Reworking an antibody Fv against an Achromobacter GrlR family protein

The starting design was an antibody Fv that sat against strands and loops of its target, a GrlR family regulatory protein from Achromobacter. All structures and effects of sequence changes described here were inferred from computer predictions of the interface, with nothing measured.

Target sequence: MLNGLWHLVFQVPGDHGGGAVVIDGGKALGGDAACTYIGKITEQDGEVSGELAIRYVNRAFPPLIPQLPNYTVVVIGRLDGKSLKLVGTLPGVPGAPEISITGTKHTDL

Starting design: VH: QVQLQQSGAELVKPGASVKLSCKASGYTFTDHNMNWVRQRPEQGLEWIGWILPYNDNTQYNEKFKGKATLTTDTSSSTAYMQLSRLTSEDSAVYFCARSPTRYNGAYWGQGTLVTVSA VL: DIVMTQSPATLSVTPGDRVSLSCRASQSILTALHWYQQKSHESPRLLIKYATTLESGIPSRFSGSGSGSDFTLSINSVEPEDVGVYYCQNVNKFPLTFGAGTKLELK

Folding the sequences together gives this model.
């Protein structure tokens, strides 16, 4: 079940980070030390898709992609029990890296 | 003190396999990508691949797919690279290296010499 | 694959010289570039991460600049211990390719 509080690990080729997101009825709200995440993530038959608007809000911490303080990541992947495996891309951003996203459900809603 | 201690030199015959180890200490092993890098005699550095021990996610340079296999043992904080079907072209020093992050620096093992000789 | 082109291949210097080492990427890698130093018979050492951030413990005579596809490592006043090979590495897109290196040597 996709609804829940998720711990996420994000990997780009040169770095990684973590964050938390609540998914409830297709809405996704979360963040990390540097950024907030707002968007939509939905599931059908184990297939997950969606998008997150990432906003750099806390300048005390460097964002995962330092040149891009605000961007949209488009995600696709799969849900398997309490695990998520997603790939994120940044449409319209030349030179942007692909983001590997893995998630573990911490709590149901 | 972050340390990456690599296994000792290997002398092997063509066609054999070898499994190299890289024992990490001084940091949380699961929090950092571990890279493997080849340096052939008198040549530069070649990126082989990386693994994140947290979730075992890997990426390989296409040149090394089928040649190199990366694994970890989180209970011993050790990364492994198996090299298969060795040829003389695989004779090199192999490094493990912890990726730098926005917050943390990089660290390199001392290297393991692999010599493939008939 | 992103090709990282370093120039010059060899740079002969006198202590006290200001030097610049060039690294060009075949496509934009933003600022996702690291600089390493490798002295003879040693493992590489990180000098600069993300094009411009000086690694802790690295002397302040080293600096990095650039973004996109053109990057420079600068040594403000070369010391004899700076002899070695300097590598840039793409860390934006797989494979995480290195340049061929610039050898820094004393005249």
């Amino acid at each position: 079940m996709l609804n829940g509080l998720w711990h996420l690990v994000f990997q780009v080729p040169g770095d990684h980070g973590g964050g938390a997101v609540v998914i409830d009825g297709g809405k996704a709200l979360g963040g990390d030390a540097a950024c907030t995440y707002i968007g939509k993530i939905t599931e059908q038959d184990g297939e997950v898709s969606g998008e997150l608007a990432i906003r750099y809000v806390n300048r005390a911490f460097p964002p995962l992609i330092p040149q891009l303080p605000n961007y949209t990541v488009v995600v696709i992947g799969r849900l398997d029990g309490k695990s998520l495996k997603l790939v994120g891309t940044l449409p319209g951003v030349p030179g942007a890296p692909e983001i590997s996203i893995t998630g573990t459900k911490h709590t149901d809603l | 003190q972050v340390q990456l201690q690599q296994s000792g030199a290997e002398l092997v015959k063509p066609g054999a396999s070898v499994k190299l180890s890289c024992k990490a200490s001084g940091y949380t092993f699961t929090d950092h990508n571990m890279n493997w890098v080849r340096q052939r005699p008198e040549q530069g550095l070649e990126w082989i691949g990386w693994i994140l021990p947290y979730n075992d996610n890997t990426q390989y340079n296409e040149k090394f797919k089928g040649k190199a296999t990366l694994t970890t043992d989180t209970s011993s904080s050790t990364a492994y690279m198996q090299l298969s079907r060795l040829t003389s072209e695989d004779s090199a020093v192999y490094f493990c290296a912890r990726s730098p992050t926005r917050y943390n620096g990089a660290y390199w093992g001392q290297g393991t010499l692999v010599t493939v000789s008939a | 694959d992103i090709v990282m082109t370093q120039s010059p291949a060899t740079l002969s210097v006198t202590p006290g010289d200001r030097v610049s080492l060039s690294c060009r990427a075949s496509q934009s890698i933003l600022t996702a570039l690291h600089w390493y130093q490798q002295k003879s018979h040693e493992s590489p050492r990180l000098l600069i991460k993300y094009a411009t951030t000086l690694e802790s413990g690295i002397p302040s005579r080293f600096s990095g600049s650039g973004s996109g596809s053109d990057f420079t490592l600068s040594i403000n006043s070369v010391e004899p211990e700076d002899v070695g090979v300097y590598y840039c590495q793409n860390v934006n897109k797989f494979p995480l390719t290195f340049g061929a290196g610039t050898k820094l040597e004393l005249k």

Binder residues are marked HC (heavy chain) or LC (light chain) and numbered sequentially along each chain; unmarked residues belong to the target. HC Arg102, in CDR-H3, formed a salt bridge with target Asp15, hydrogen-bonded to the backbones of His16 and Pro62, and lay along Pro62, Pro63 and Leu64. CDR-L3 covered Pro13 and Gly14, CDR-L1 reached Gln67 and Gly95, and HC asparagines hydrogen-bonded to Gln11. Each design was built from, and compared with, the best one so far, called the parent.

With HC p.Arg102Thr and LC p.Leu96Pro, the complex was predicted to form far less readily. Threonine lacks the reach and charge that arginine brought to Asp15, and proline replaced a leucine resting on Pro13. The design had no reliable pose, and either swap could have been responsible.

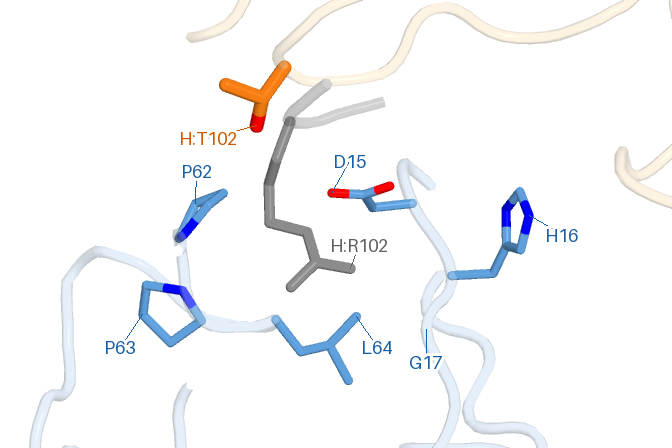
HC p.Arg102Thr near target Asp15, His16 and Pro62, with the old side chain gray, the new one orange and target residues blue. Throughout, dashed lines are the polar contacts of just the one model drawn; the text goes by what most predictions agree on, which may be fewer bonds.

Bearing HC p.Arg102Asp alone, the binder was predicted to bind much less strongly. No dependable pose emerged, but the likely cause was that a salt bridge to Asp15 had given way to repelling negative charges, with too short a side chain left to cover Pro62 through Leu64.

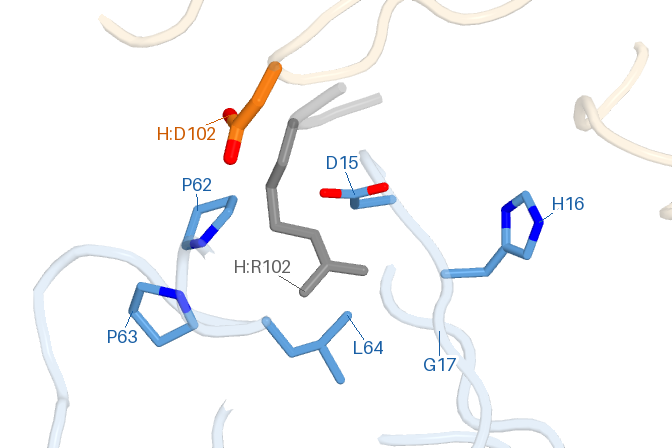
HC p.Arg102Asp beside target Asp15, His16 and Pro62 through Leu64.

LC p.Phe94Pro probably impaired binding severely, going by the prediction. This CDR-L3 phenylalanine had leaned on Pro13, and aromatic faces pair well with proline rings. Losing that pairing or constraining the loop backbone could explain the drop, though the new pose was too uncertain to tell.

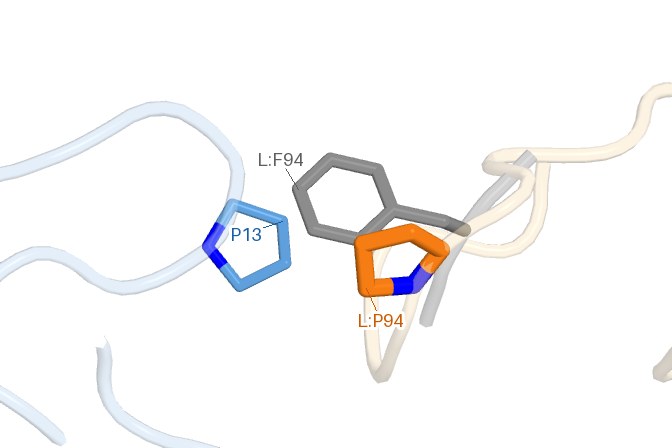
LC p.Phe94Pro beside target Pro13.

When the binder took HC p.Asn33Asp and LC p.Val91Tyr, the complex was predicted to form more readily. LC Val91 had touched Gly14 and shared a backbone hydrogen bond with it; the tyrosine gave up that bond but spread over both Pro13 and Gly14, where a flat ring plausibly fitted well. In CDR-H1, HC Asp33 lost the asparagine's bond to Gln11 and only grazed Gly14. Contacts from HC Asp31 to His16, HC Tyr54 to Val9 and HC Asn55 to Gln11 also went, apparently at a tolerable cost. The pair was carried forward as the new parent.

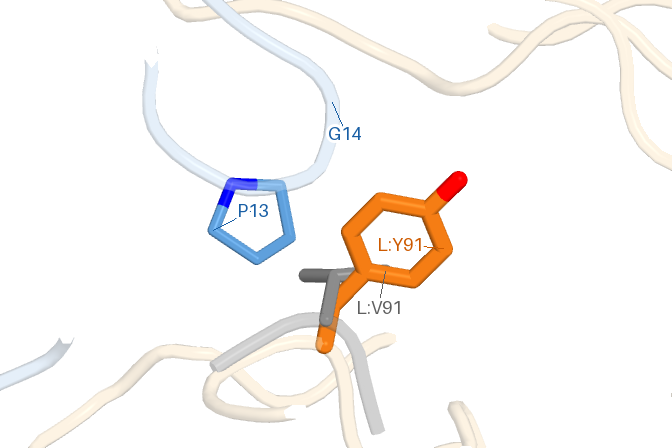
LC p.Val91Tyr beside target Pro13 and Gly14.

Carrying HC p.Arg102Trp and LC p.Lys93Phe, the binder was expected to hold the target far less strongly. LC Lys93 had only skirted Pro13 and Gly95 through Pro97, so the likelier culprit was tryptophan, which offered bulk but no charge for Asp15. With both swaps together and no trustworthy pose, that remained an inference.

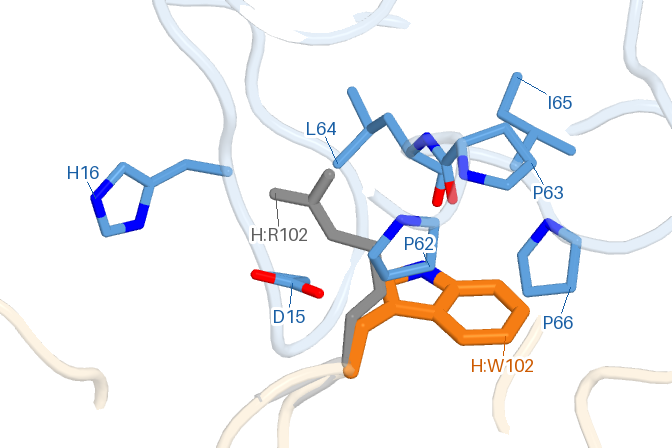
HC p.Arg102Trp laid onto the parent's pose, near target Asp15, His16 and Pro62 through Pro66.

HC p.Asp33Ser probably made little difference to predicted binding, and the parent kept its aspartate. Serine brushed Gly14 just as lightly, so the negative charge seemed unnecessary. That pointed toward LC Tyr91 as the source of the earlier gain, although removing HC Asn33 could also have mattered.

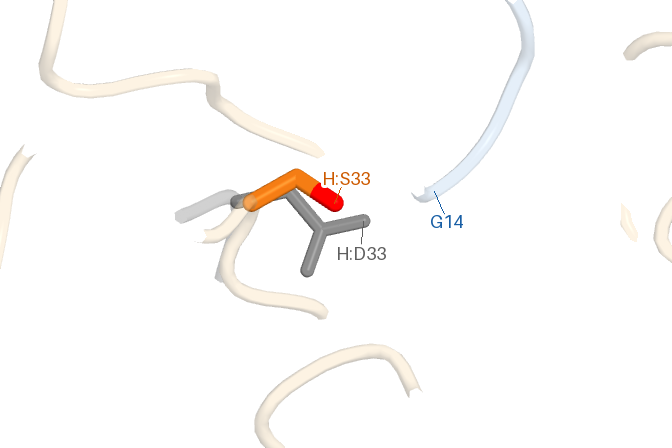
HC p.Asp33Ser beside target Gly14.

After HC p.Arg102Asn and LC p.Tyr91Leu, the modelled complex formed much less readily. Asparagine can hydrogen-bond but cannot make a salt bridge to Asp15, and leucine has no flat face for Pro13 and Gly14. The binder could not be placed with confidence, and the two effects could not be separated.

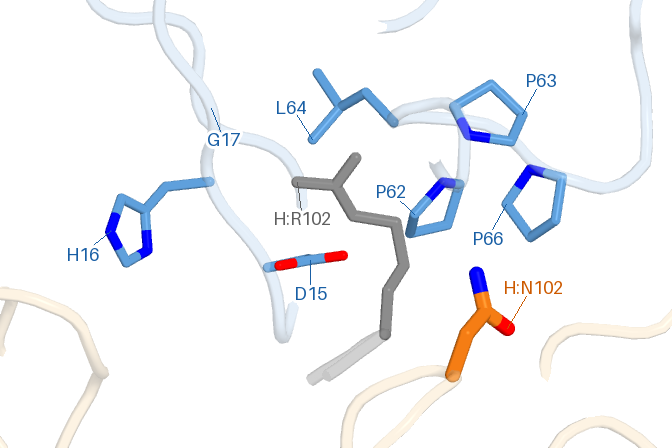
HC p.Arg102Asn near target Asp15, His16, Pro62 and Leu64.

Bearing HC p.Asp31Tyr and LC p.Tyr91Arg, the binder was predicted to bind less strongly. HC Tyr31 made a backbone hydrogen bond to His16, which the aspartate had scarcely reached, while HC Asn55 regained Gln11 and HC Arg102 regained Pro63. LC Arg91, however, only skimmed Pro13 and Gly14. The lost ring packing seemed to outweigh everything recovered on the heavy chain.

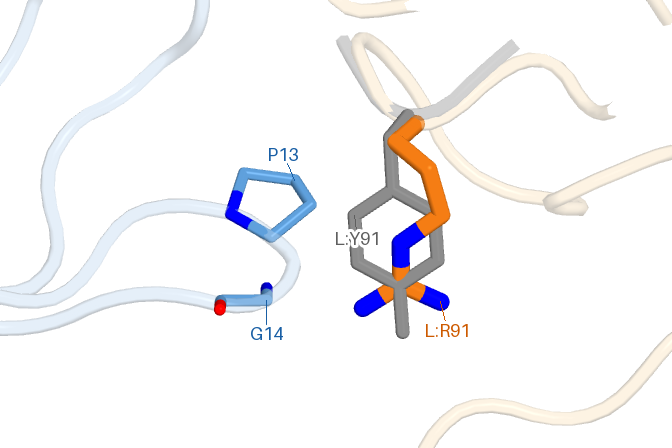
LC p.Tyr91Arg beside target Pro13 and Gly14.

HC p.Pro100Thr with HC p.Arg102Asp probably impaired binding greatly, as computed. The proline had hardly met Gly14, though it may have helped shape CDR-H3. There was no reliable pose to inspect, but the same charge reversal opposite Asp15 had already caused a large drop by itself.

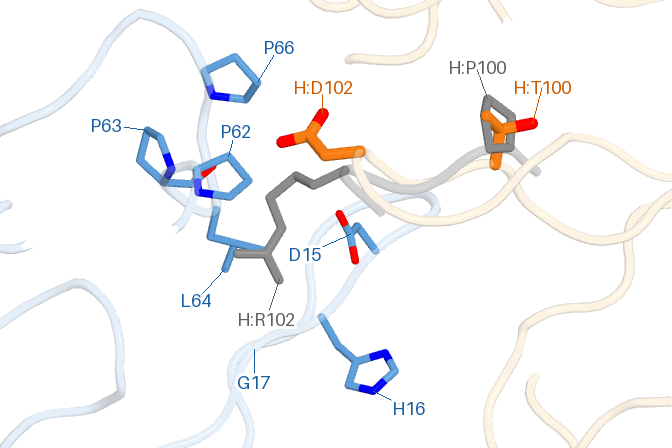
HC p.Arg102Asp and HC p.Pro100Thr laid onto the parent's pose, near target Asp15, His16 and Pro62.

With LC p.Leu30Phe and LC p.Asn92Ala, the complex was predicted to form far more readily. In CDR-L1, LC Leu30 had rested on Gly95, whereas phenylalanine reached Ile65, Leu68 and Val93, a hydrophobic patch well suited to a large nonpolar ring. LC Ala92 surrendered a hydrogen bond to the Gly95 backbone and sat loosely near Pro13, Gly95 and Pro97. Elsewhere, LC Ser28 gained packing and a hydrogen bond at Pro94, HC Ser99 met Gly14, and HC Arg102 lost its packing on Asp15 while keeping the salt bridge. Covering the patch was a plausible explanation, but the smaller alanine may also have let the loops settle. Both swaps went into the new parent.

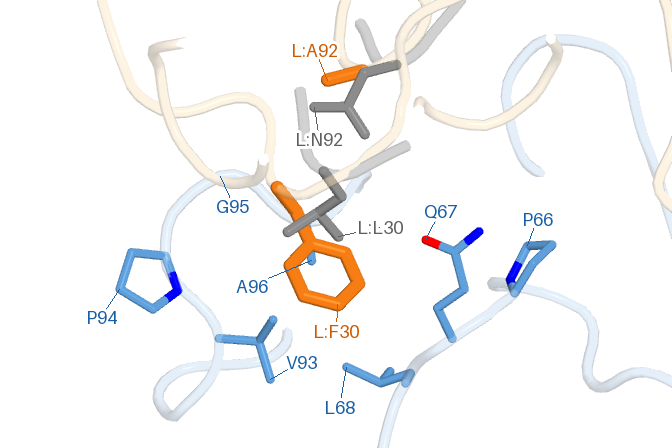
LC p.Leu30Phe and LC p.Asn92Ala near target Leu68, Val93, Pro94 and Gly95.

Given LC p.Thr31Lys and LC p.Tyr91Val, the binder was expected to bind much less strongly. Lysine still lay against Gln67 but lacked threonine's hydrogen bond to it, and valine left Gly14 and hardly reached Pro13. LC Phe30 also slipped off Ile65, and LC Tyr50 lost a backbone hydrogen bond with Gln67. Together the swaps appeared to loosen the light chain's hold well beyond their own positions.

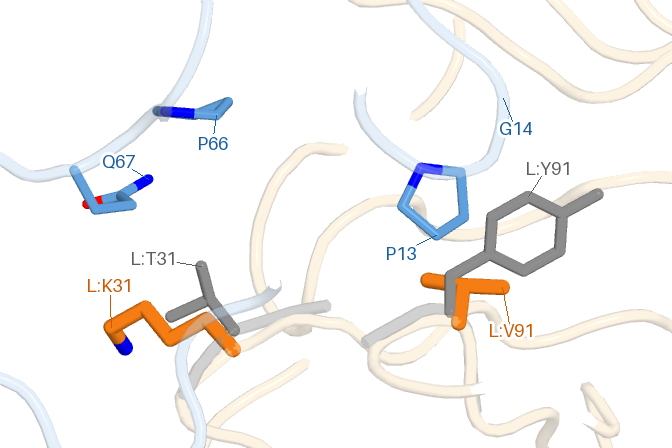
LC p.Thr31Lys and LC p.Tyr91Val near target Pro13, Gly14, Pro66 and Gln67.

HC p.Arg102Tyr plus LC p.Phe30Tyr probably weakened the modelled binding sharply. One swap removed Asp15's charge partner, and the other added a hydroxyl to a ring facing Ile65, Leu68 and Val93, where burying a polar group could be costly. No convincing pose was found, and the hydroxyl's own effect stayed unknown.

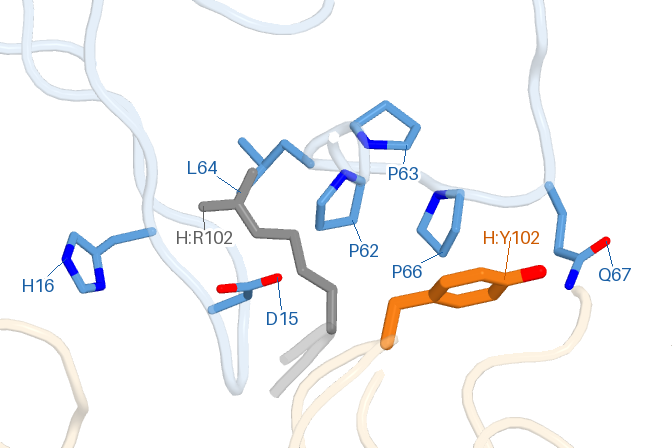
HC p.Arg102Tyr near target Asp15, His16, Pro62 and Leu64.

When the binder underwent LC p.Ala32Met, the complex was predicted to form more readily. This CDR-L1 alanine had made no consistent contact, while methionine extended to Pro97, and nearby LC Phe30 added Gly95 to its partners. The longer, flexible nonpolar side chain presumably filled space that alanine had left open. Here the gain belonged to a single swap, and the design became the parent.

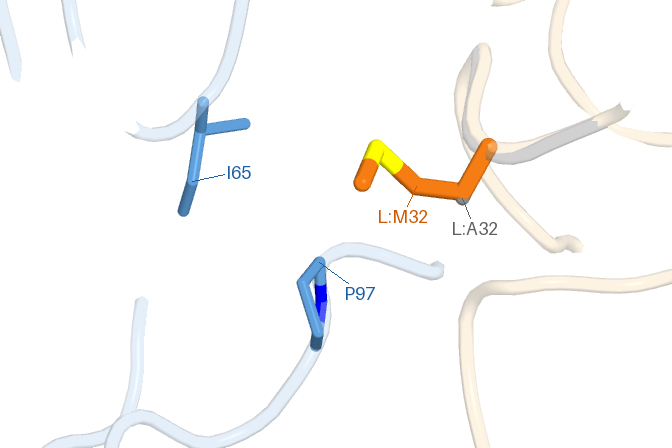
LC p.Ala32Met near target Ile65 and Pro97.

Bearing LC p.Thr53Asn, the binder bound with about the same predicted strength. The CDR-L2 asparagine hydrogen-bonded to Gln67, which threonine had only brushed. Such a bond may merely replace bonds to water, bringing little net gain. The swap was not kept.

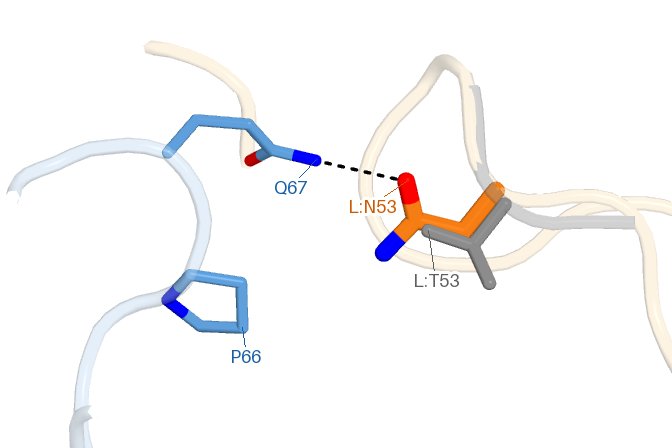
LC p.Thr53Asn beside target Pro66 and Gln67.

HC p.Leu52Ile with HC p.Arg102Val probably impaired binding heavily, by the prediction. Valine touched Pro62 and Pro66 but lost Leu64, the Asp15 salt bridge and arginine's hydrogen bonds. In CDR-H2, isoleucine sat more closely against Gln11 than leucine had. HC Asp33 gained Gly14, and HC Tyr103 gained Phe61 and a bond to the Arg59 backbone, while LC Ser28 stopped packing against Pro94. The added contacts apparently could not replace arginine's polar network.

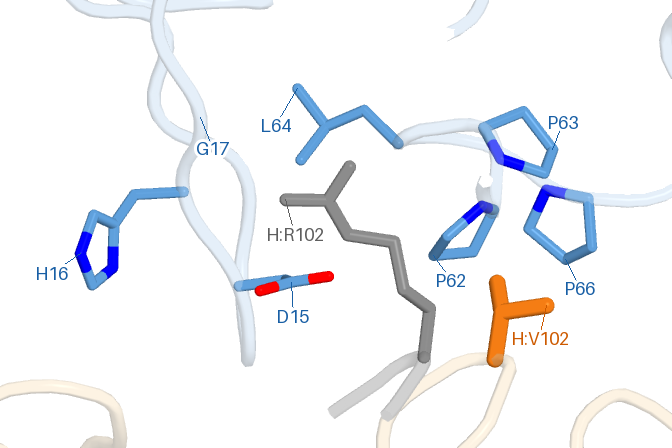
HC p.Arg102Val near target Asp15, His16, Pro62 and Pro66.

With LC p.Thr52His, the complex was expected to form about as readily, and the parent stayed. Threonine's hydrogen bond to Gln67 gave way to a glancing histidine contact. As at neighbouring LC position 53, a bond to Gln67 from this part of CDR-L2 seemed to count for little.

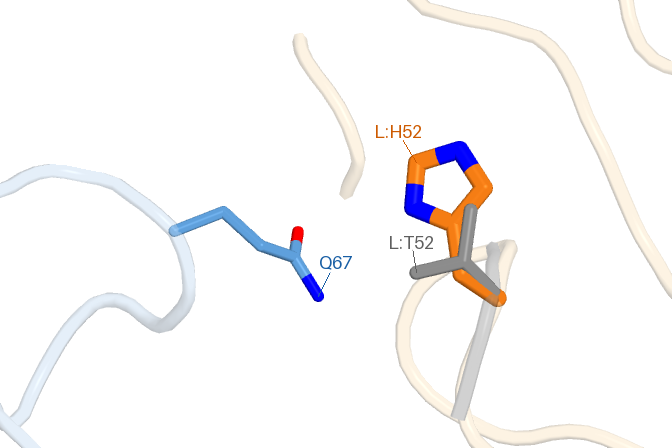
LC p.Thr52His beside target Gln67.

Carrying HC p.Pro100Tyr and HC p.Arg102Phe, the binder was predicted to bind far less strongly. Phenylalanine's side chain could supply neither a charge for Asp15 nor hydrogen bonds for His16 and Pro62. Replacing the proline near Gly14 may also have disturbed CDR-H3, but the pose was too uncertain to show it.

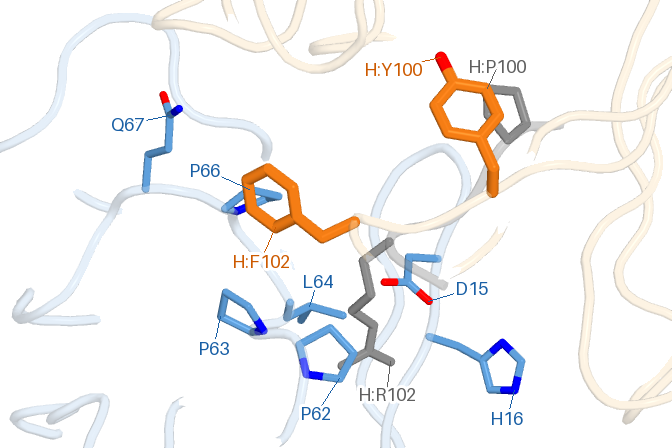
HC p.Arg102Phe and HC p.Pro100Tyr near target Asp15, His16, Pro62 and Leu64.

The best design overall combined HC p.Asn33Asp with LC p.Leu30Phe, LC p.Ala32Met, LC p.Val91Tyr and LC p.Asn92Ala. It was predicted to bind far better than the start, with a confidently modelled interface.

Final design: VH: QVQLQQSGAELVKPGASVKLSCKASGYTFTDHDMNWVRQRPEQGLEWIGWILPYNDNTQYNEKFKGKATLTTDTSSSTAYMQLSRLTSEDSAVYFCARSPTRYNGAYWGQGTLVTVSA VL: DIVMTQSPATLSVTPGDRVSLSCRASQSIFTMLHWYQQKSHESPRLLIKYATTLESGIPSRFSGSGSGSDFTLSINSVEPEDVGVYYCQNYAKFPLTFGAGTKLELK

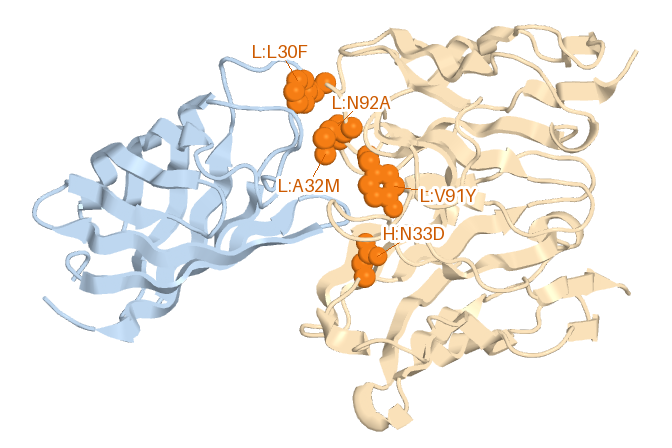
The whole final complex, with the target pale blue, the binder pale orange and side chains that differ from the start as orange spheres.

Against this target, the predictions favored arginine at HC 102, pairing with Asp15 and bonding to the His16 and Pro62 backbones. Every design that replaced it fared far worse, although only aspartate was tested alone and lysine was never tried. They also favored nonpolar cover for Pro13 and Gly14, supplied by the rings of LC Tyr91 and LC Phe94 alongside LC Leu96. In CDR-L1, the preferred arrangement had LC Met32 reaching Pro97, LC Thr31 bonding to Gln67, and LC Phe30 on Ile65, Leu68 and Val93, with that phenylalanine's benefit seen only in company with a small LC Ala92.

HC 33, LC 52 and LC 53 tolerated the single polar swaps tried there. The predictions argued against putting acidic or uncharged residues at HC 102, introducing proline at LC 94, or trading ring packing at Pro13 and Gly14 for extra hydrogen bonds elsewhere.